# Shaping a nanobody against penicillin-binding protein 2B

The target is penicillin-binding protein 2B from Lactobacillus helveticus.

Target sequence: MTVAQASAKAKKIGLNLVKIGEKDKITAQGIKSGEKLESGDKIFVYTSGKINCPDMKGWSFNDLHQFSDVSGVKLSIKGTETVASQSVAKGTELKSGEKIKVNLKE

Starting nanobody, numbered sequentially along the chain: QVQLQESGGGLVQAGGSLRLSCAASGRTDDVDIMGWFRQAPGKEREFVTAILVFFGNANYADSVKGRFTISRDNAKNTAYLQMNSLKPEDTAVYYCAGMNRVDYTTPENYDYWGQGTQVTVSS

Predicted complex (target, then binder):
């Protein structure tokens, strides 16, 4: 399944697809069975290749959890609302197991 | 424009198993979420489980977690509900439902409904 196919299906049901990785073919997704989804929620997918640190500003806790699951990147999360700052700059190549500090608004 | 047909209901002893089927036909591209609801006599229709057709993510009511499993056959546009370790309180009419919205626990959001199939669990 490609990113384009998954993006079209996500949009149809009111979800937003977020691509992690450099390829077009999806190899993992962040949504787990048992998690309730609502309109406007993000679905994170992994497409292989290196992972560049995304711009996390405005992400929710669930968004961060999905990102961590598909990327293998560990997060140290402080706060309760949405992401205000991140310790690793957008565009920095990330390694599996790398830890990023993320500060959320209160 | 979408027809949903349940099958597989019946009478079973407590502790037993049943497998329900829900076949979708017609404009099946209008069904992105398939769900199961149930209604016992004198009670409100309650959410049992749902599956996102394309993504495969499934969600379960707490009362059935670990006992019931939803799955689908993409080629047949059919959802299945495997019900194990059945209890007398599982006795109800089971309804298959479909829609194209992500808020899948609310029965009022579903556009398409089957006619229902009776499941009776004897003690």
């Amino acid at each position: 399944m490609t990113v384009a196919q998954a993006s079209a299906k996500a949009k149809k049901i009111g979800l937003n697809l977020v691509k992690i990785g450099e390829k077009d073919k999806i190899t993992a997704q962040g949504i787990k069975s048992g998690e309730k989804l609502e309109s406007g929620d993000k679905i994170f997918v992994y497409t292989s290749g290196k992972i560049n640190c995304p711009d996390m500003k405005g992400w929710s806790f669930n968004d961060l959890h999905q990102f961590s699951d598909v990327s293998g990147v560990k997060l140290s999360i402080k706060g309760t609302e949405t992401v205000a700052s991140q310790s690793v700059a957008k565009g920095t190549e990330l390694k599996s197991g790398e830890k990023i500090k993320v500060n959320l608004k209160e | 424009q979408v027809q949903l047909q349940e099958s597989g209901g019946g009478l079973v002893q407590a502790g037993g198993s049943l497998r329900l089927s829900c076949a979708a036909s017609g404009r099946t591209d209008d069904v992105d979420i398939m769900g199961w609801f149930r209604q016992a006599p004198g009670k409100e229709r309650e959410f049992v489980t749902a599956i996102l057709v394309f993504f495969g993510n499934a969600n379960y009511a707490d009362s059935v977690k670990g006992r019931f499993t939803i799955s689908r056959d993409n080629a047949k546009n059919t959802a299945y509900l495997q019900m194990n370790s059945l209890k007398p309180e599982d006795t109800a009419v089971y309804y298959c439902a479909g829609m194209n919205r992500v808020d899948y626990t609310t029965p009022e959001n579903y556009d398409y409904w089957g006619q229902g199939t009776q499941v009776t669990v004897s003690s």

Every structure and outcome here is computed, and none is measured.

## Across the three CDR loops

Problem: What is the predicted binding outcome of Asp32→Glu, Leu52→Val and Asn57→Leu?

Solution: An improvement, so this becomes the parent sequence, the basis for further changes. In CDR1, the longer Glu32 forms a salt bridge with target Lys9 instead of Lys12. In CDR2, Val52 draws back from target Ile13, while Leu57 gives up a hydrogen bond and lies against target Ile31 and Lys32. No single change can take the credit.

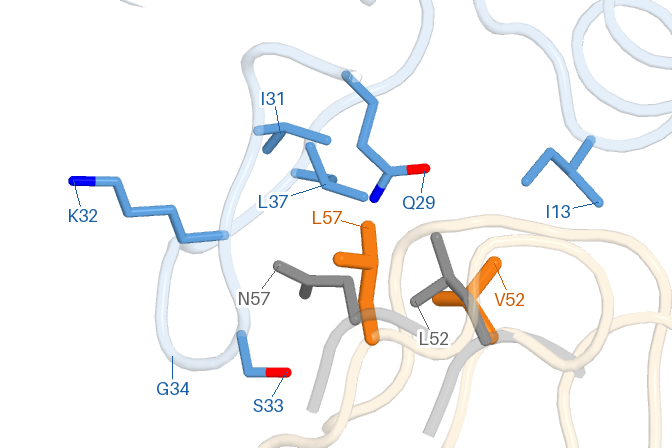
Asn57→Leu and Leu52→Val, old side chains gray and new ones orange, with target Ile13, Ile31 and Lys32 in blue. These views use one predicted model apiece and draw its polar contacts as dashes; the description keeps to bonds found in a majority of the models.

Problem: Would Asp29→Ser, Asn100→Lys and Val102→Thr be worth keeping?

Solution: No, predicted binding declines sharply, and no reliable pose emerges. Lys100 may repel target Lys12, and Thr102 adds polarity where valine met target Leu15 and Leu37.

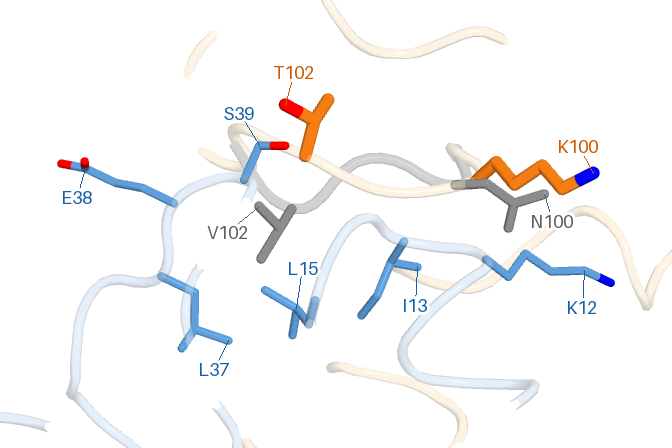
Val102→Thr and Asn100→Lys overlaid on the parent's pose, near target Lys12, Leu15 and Leu37.

Problem: Should I prioritize Phe55→His?

Solution: There is no particular reason to; predicted binding is about the same. Histidine leaves target Ala6, Ala10 and Leu17, but meets Ile31 and hydrogen-bonds to the Phe44 backbone, perhaps an even trade.

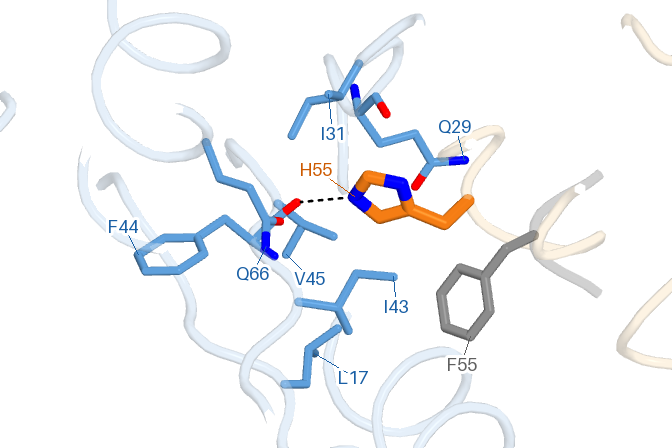
Phe55→His with target Ile31, Ile43 and Phe44.

Problem: Is Ile33→Tyr a help, a hindrance or neither?

Solution: A large predicted hindrance. Binder Ile33 rests on target Ile13, and with tyrosine the complex cannot be modelled confidently. The ring may be too bulky.

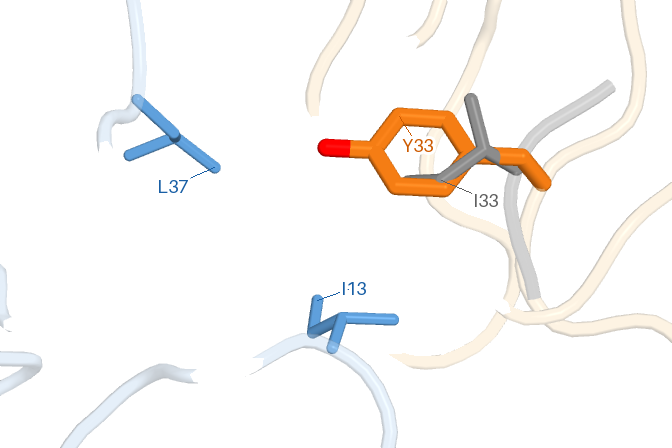
Ile33→Tyr with target Ile13 and Leu37.

Problem: Is Gly56→His with Leu57→Ser an upgrade over the parent sequence?

Solution: No, it is a predicted sideways move. Like glycine, His56 only grazes target Ser33, while the small, polar Ser57 loses leucine's packing against target Ile31 and Lys32.

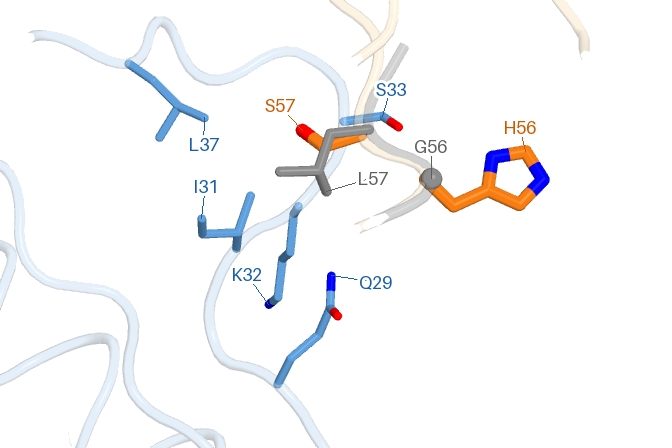
Gly56→His and Leu57→Ser with target Ile31, Lys32 and Ser33.

Problem: What is the binding outcome of Glu32→Tyr?

Solution: A predicted reduction. Tyrosine still touches target Lys9, Lys12 and Ile13 but cannot form the Lys9 salt bridge. Binder Asp29 and Ile33 also lose contacts, suggesting that the ring disturbs CDR1.

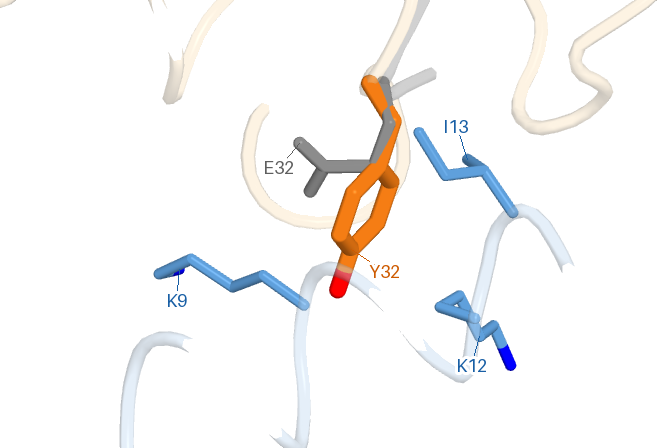
Glu32→Tyr with target Lys9, Lys12 and Ile13.

## Around CDR2 and the target's hydrophobic patch

Problem: Would Gly56→His alone be worth keeping?

Solution: Yes, predicted binding improves, and it joins the parent sequence. The His56 backbone gains a hydrogen bond to target Ser33, although binder Asn59 loses one to target Gly34. Ser57 probably cancelled this benefit in the earlier round, which argues for leucine there.

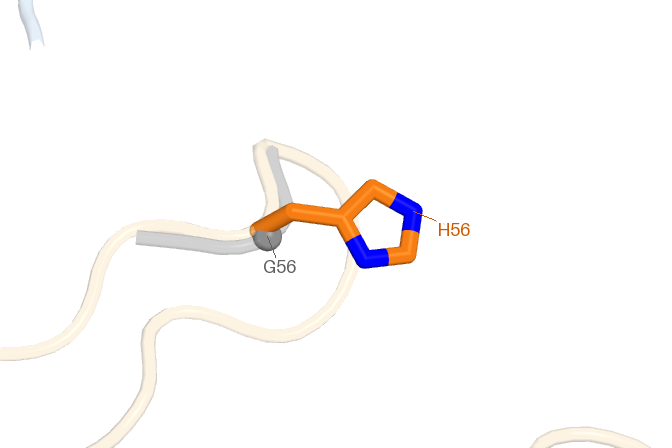
Gly56→His, with no target residue close enough to draw.

Problem: Should Phe55→Pro get priority?

Solution: Not especially; predicted binding barely moves. Proline keeps target Ile43 and shifts toward Leu15, Ile31 and Leu37, while binder Val53 and Phe54 pick up target Lys9 and Ala10, respectively. The neighbours seem to compensate for the smaller ring.

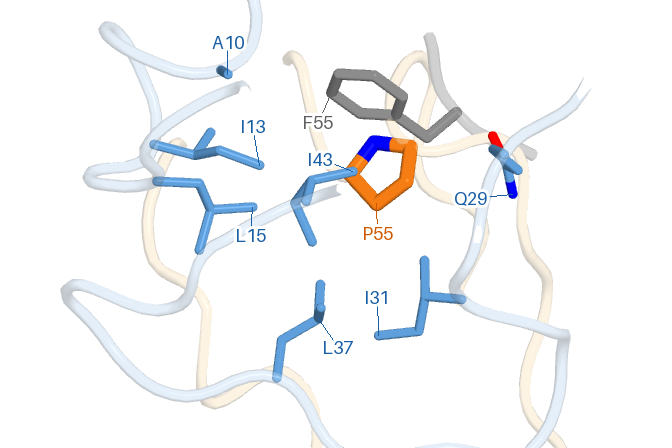
Phe55→Pro with target Leu15, Leu37 and Ile43.

Problem: What is the verdict on Asp30→Gly, Phe54→Tyr and Phe55→Tyr?

Solution: A severe predicted hindrance, leaving no dependable pose. The phenylalanines cover largely nonpolar target surface, including Met1, Ala6, Leu17 and Ile43, where burying hydroxyls may be costly. Gly30 could also loosen CDR1.

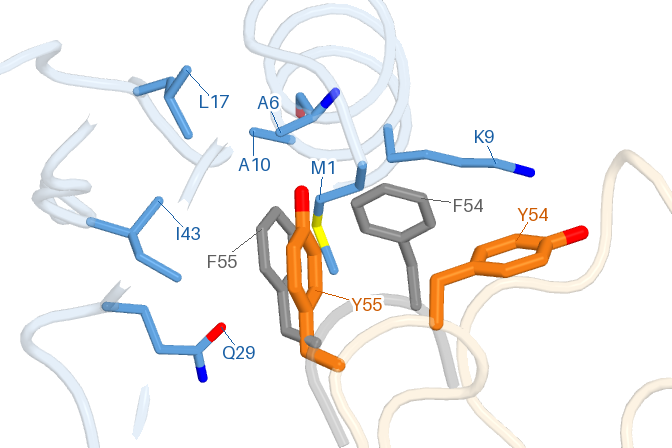
Phe54→Tyr and Phe55→Tyr overlaid on the parent's pose, near target Ala6, Leu17 and Ile43.

Problem: Are Asp30→Tyr, Phe54→Leu and Phe55→Leu an upgrade?

Solution: No, they are a steep predicted downgrade, and the binder's placement becomes uncertain. Leucines are nonpolar but may fill that surface poorly. Tyr30, replacing an aspartate that skims target Lys12, could share the blame.

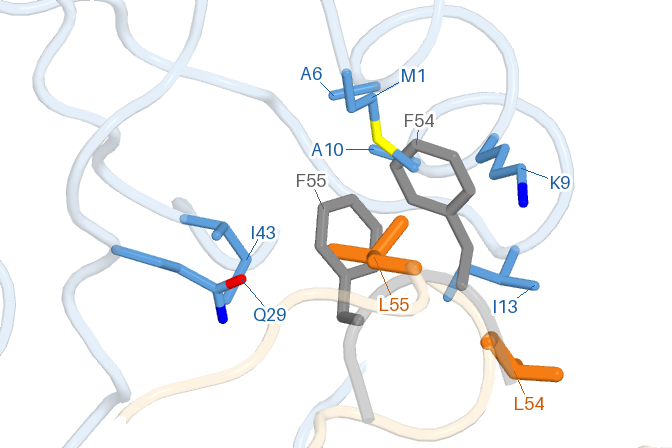
Phe54→Leu and Phe55→Leu with target Met1, Ala6 and Ile43.

Problem: What is the binding outcome of Phe55→Pro with Tyr104→Leu?

Solution: A predicted improvement, and both enter the parent sequence. Pro55 sits against target Leu15, Leu37 and Ile43, and binder Phe54 gains target Ala10. In CDR3, Tyr104 only brushed target Glu35, Lys36 and Leu37, and Leu104 makes no lasting contact. Proline alone was neutral, so Leu104 appears to matter in this pairing, though its contacts do not explain why.

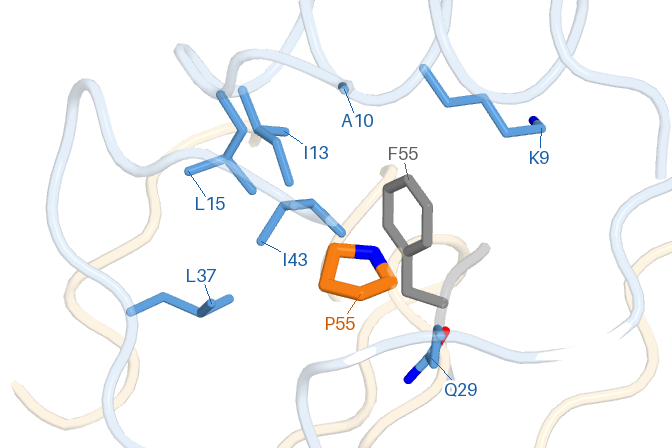
Phe55→Pro with target Ala10, Leu15, Leu37 and Ile43.

Problem: Would Phe54→Trp, Leu57→Val and Ala58→Thr be worth adopting?

Solution: No, predicted binding declines. Trp54 loses target Ala10, and the shorter Val57 loses target Leu37. Thr58 adds a hydrogen bond to target Ser33, apparently too little to offset the lost packing.

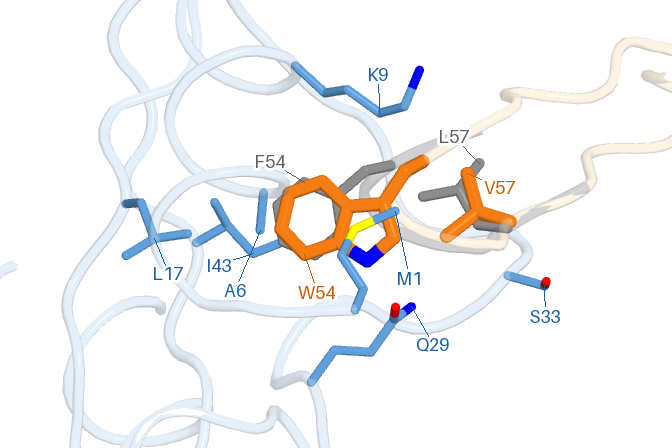
Phe54→Trp and Leu57→Val with target Ala6, Leu17 and Ser33.

Problem: Should I prioritize Phe54→Val with Pro55→Leu?

Solution: No, predicted binding falls steeply, without a convincing pose. Phe54 spans from the target's helix at Ala6 and Ala10 to strand residues Leu17, Ile43 and Val45, probably beyond valine's reach. Leu55 also removes proline's backbone restraint.

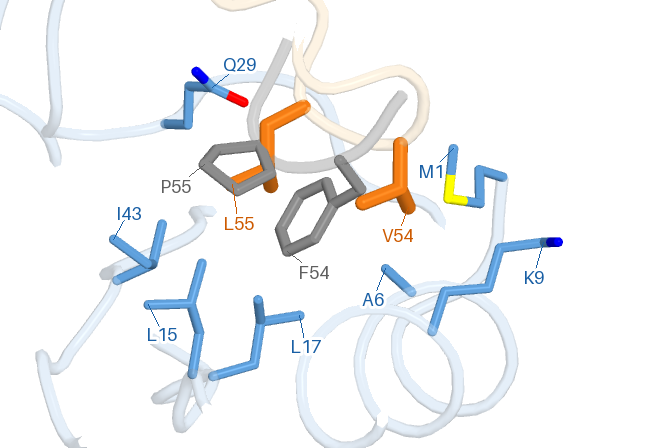
Phe54→Val and Pro55→Leu with target Ala6, Leu15, Leu17 and Ile43.

## The target's helix and its surroundings

Problem: Do Asn100→Tyr and Arg101→Thr help, hinder or neither?

Solution: They are predicted to hinder greatly. Tyr100 loses asparagine's packing on target Ile13, Thr101 loses arginine's faint contact there, and binder Asp29 trades its salt bridge with target Lys12 for a backbone hydrogen bond. These modest shifts hardly explain so large a drop.

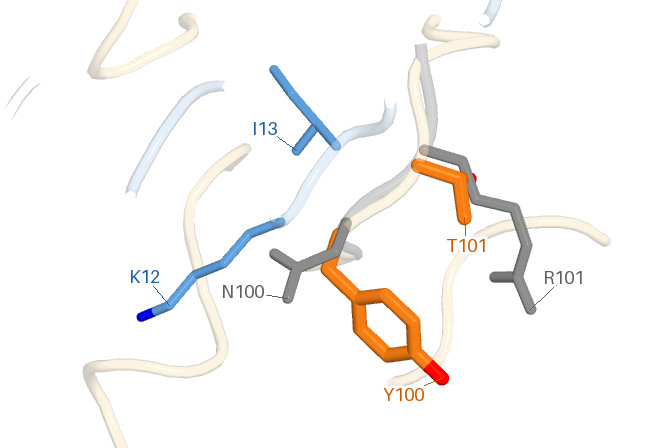
Asn100→Tyr and Arg101→Thr with target Lys12 and Ile13.

Problem: Is Glu32→Leu an upgrade?

Solution: No, predicted binding stays about level, so Glu32 remains. Leucine loses the salt bridge but lies along target Lys9, Lys12 and Ile13, while binder Asp30 replaces Asp29 in pairing with Lys12. Charge at position 32 thus seems dispensable, and tyrosine's trouble was more likely its shape.

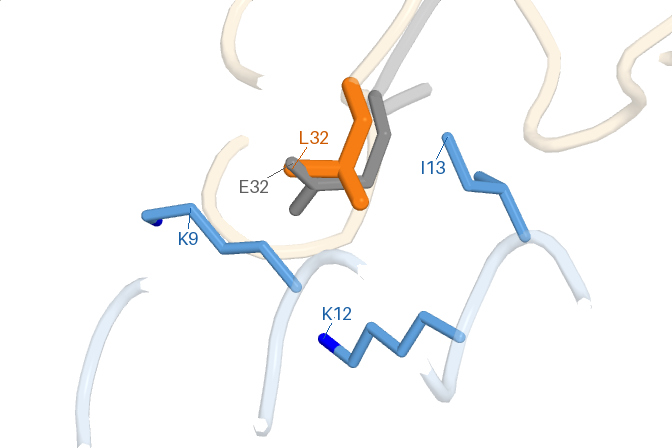
Glu32→Leu with target Lys9, Lys12 and Ile13.

Problem: What is the binding outcome of Leu57→Pro with Val102→Lys?

Solution: A large predicted reduction, with no trustworthy pose. Proline may distort CDR2 where Leu57 meets target Ile31, Ser33 and Leu37. Lysine brings charge to valine's site against target Ile13, Leu15 and Leu37. Either could be responsible.

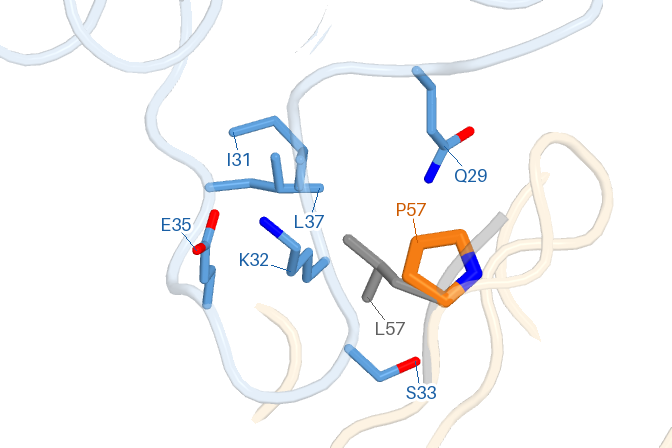
Leu57→Pro overlaid on the parent's pose, near target Ile31, Ser33 and Leu37.

Problem: Would Phe54→Val alone be worth keeping?

Solution: No, predicted binding drops sharply, and the binder cannot be placed reliably. This round isolates position 54: even with Pro55 intact, a small nonpolar side chain seems unable to bridge the target's helix and strands.

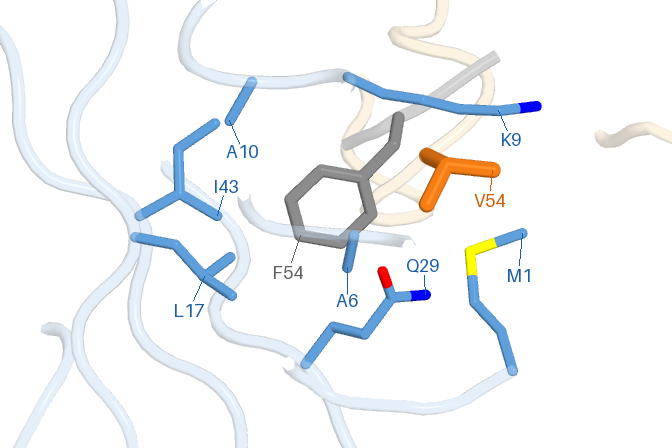
Phe54→Val with target Ala6, Ala10, Leu17 and Ile43.

Problem: Should I prioritize Phe54→Arg?

Solution: No, predicted binding falls heavily, again without a credible pose. Arginine has length, but its charge probably suits neither phenylalanine's hydrophobic site nor nearby target Lys9.

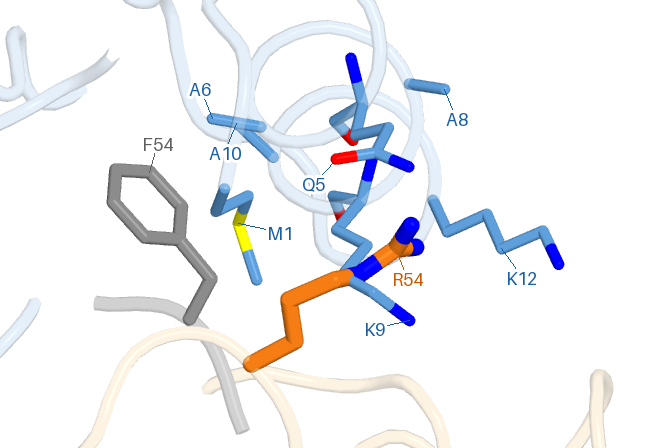
Phe54→Arg overlaid on the parent's pose, near target Met1, Ala6 and Lys9.

## The whole interface

The best design carries Asp32→Glu, Leu52→Val, Phe55→Pro, Gly56→His, Asn57→Leu and Tyr104→Leu. It is predicted to bind far better than the starting nanobody, with moderate confidence in the modelled interface.

Final sequence: QVQLQESGGGLVQAGGSLRLSCAASGRTDDVEIMGWFRQAPGKEREFVTAIVVFPHLANYADSVKGRFTISRDNAKNTAYLQMNSLKPEDTAVYYCAGMNRVDLTTPENYDYWGQGTQVTVSS

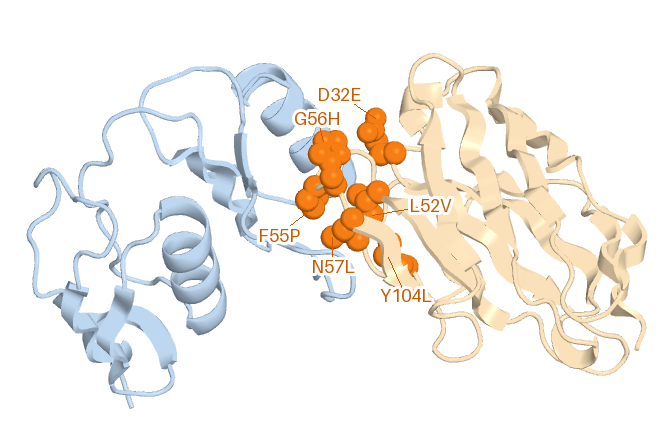
The final complex, target pale blue and binder pale orange, with side chains that differ from the start as orange spheres.

The predictions favor a hydrophobic CDR2 core: Phe54 across the target's helix and strands, Pro55 against target Leu15, Leu37 and Ile43, and Leu57 on target Ile31. Position 55 is the more tolerant, with phenylalanine, histidine and proline faring alike. Histidine is preferred to glycine at 56, and binder residues 56, 58 and 59 hydrogen-bond to the target between Gln29 and Glu35.

Around this core, binder Asp29 and Glu32 pair with target Lys12 and Lys9, though leucine also serves at 32. Binder Ile33, Asn100 and Val102 gather on target Ile13, and leucine is favored over tyrosine at 104 alongside Pro55.

The predictions disfavor valine or arginine at 54 and tyrosine at 32 or 33. Less certainly, since the changes came in groups, they also disfavor proline at 57, larger residues at 100 and polar or charged ones at 102.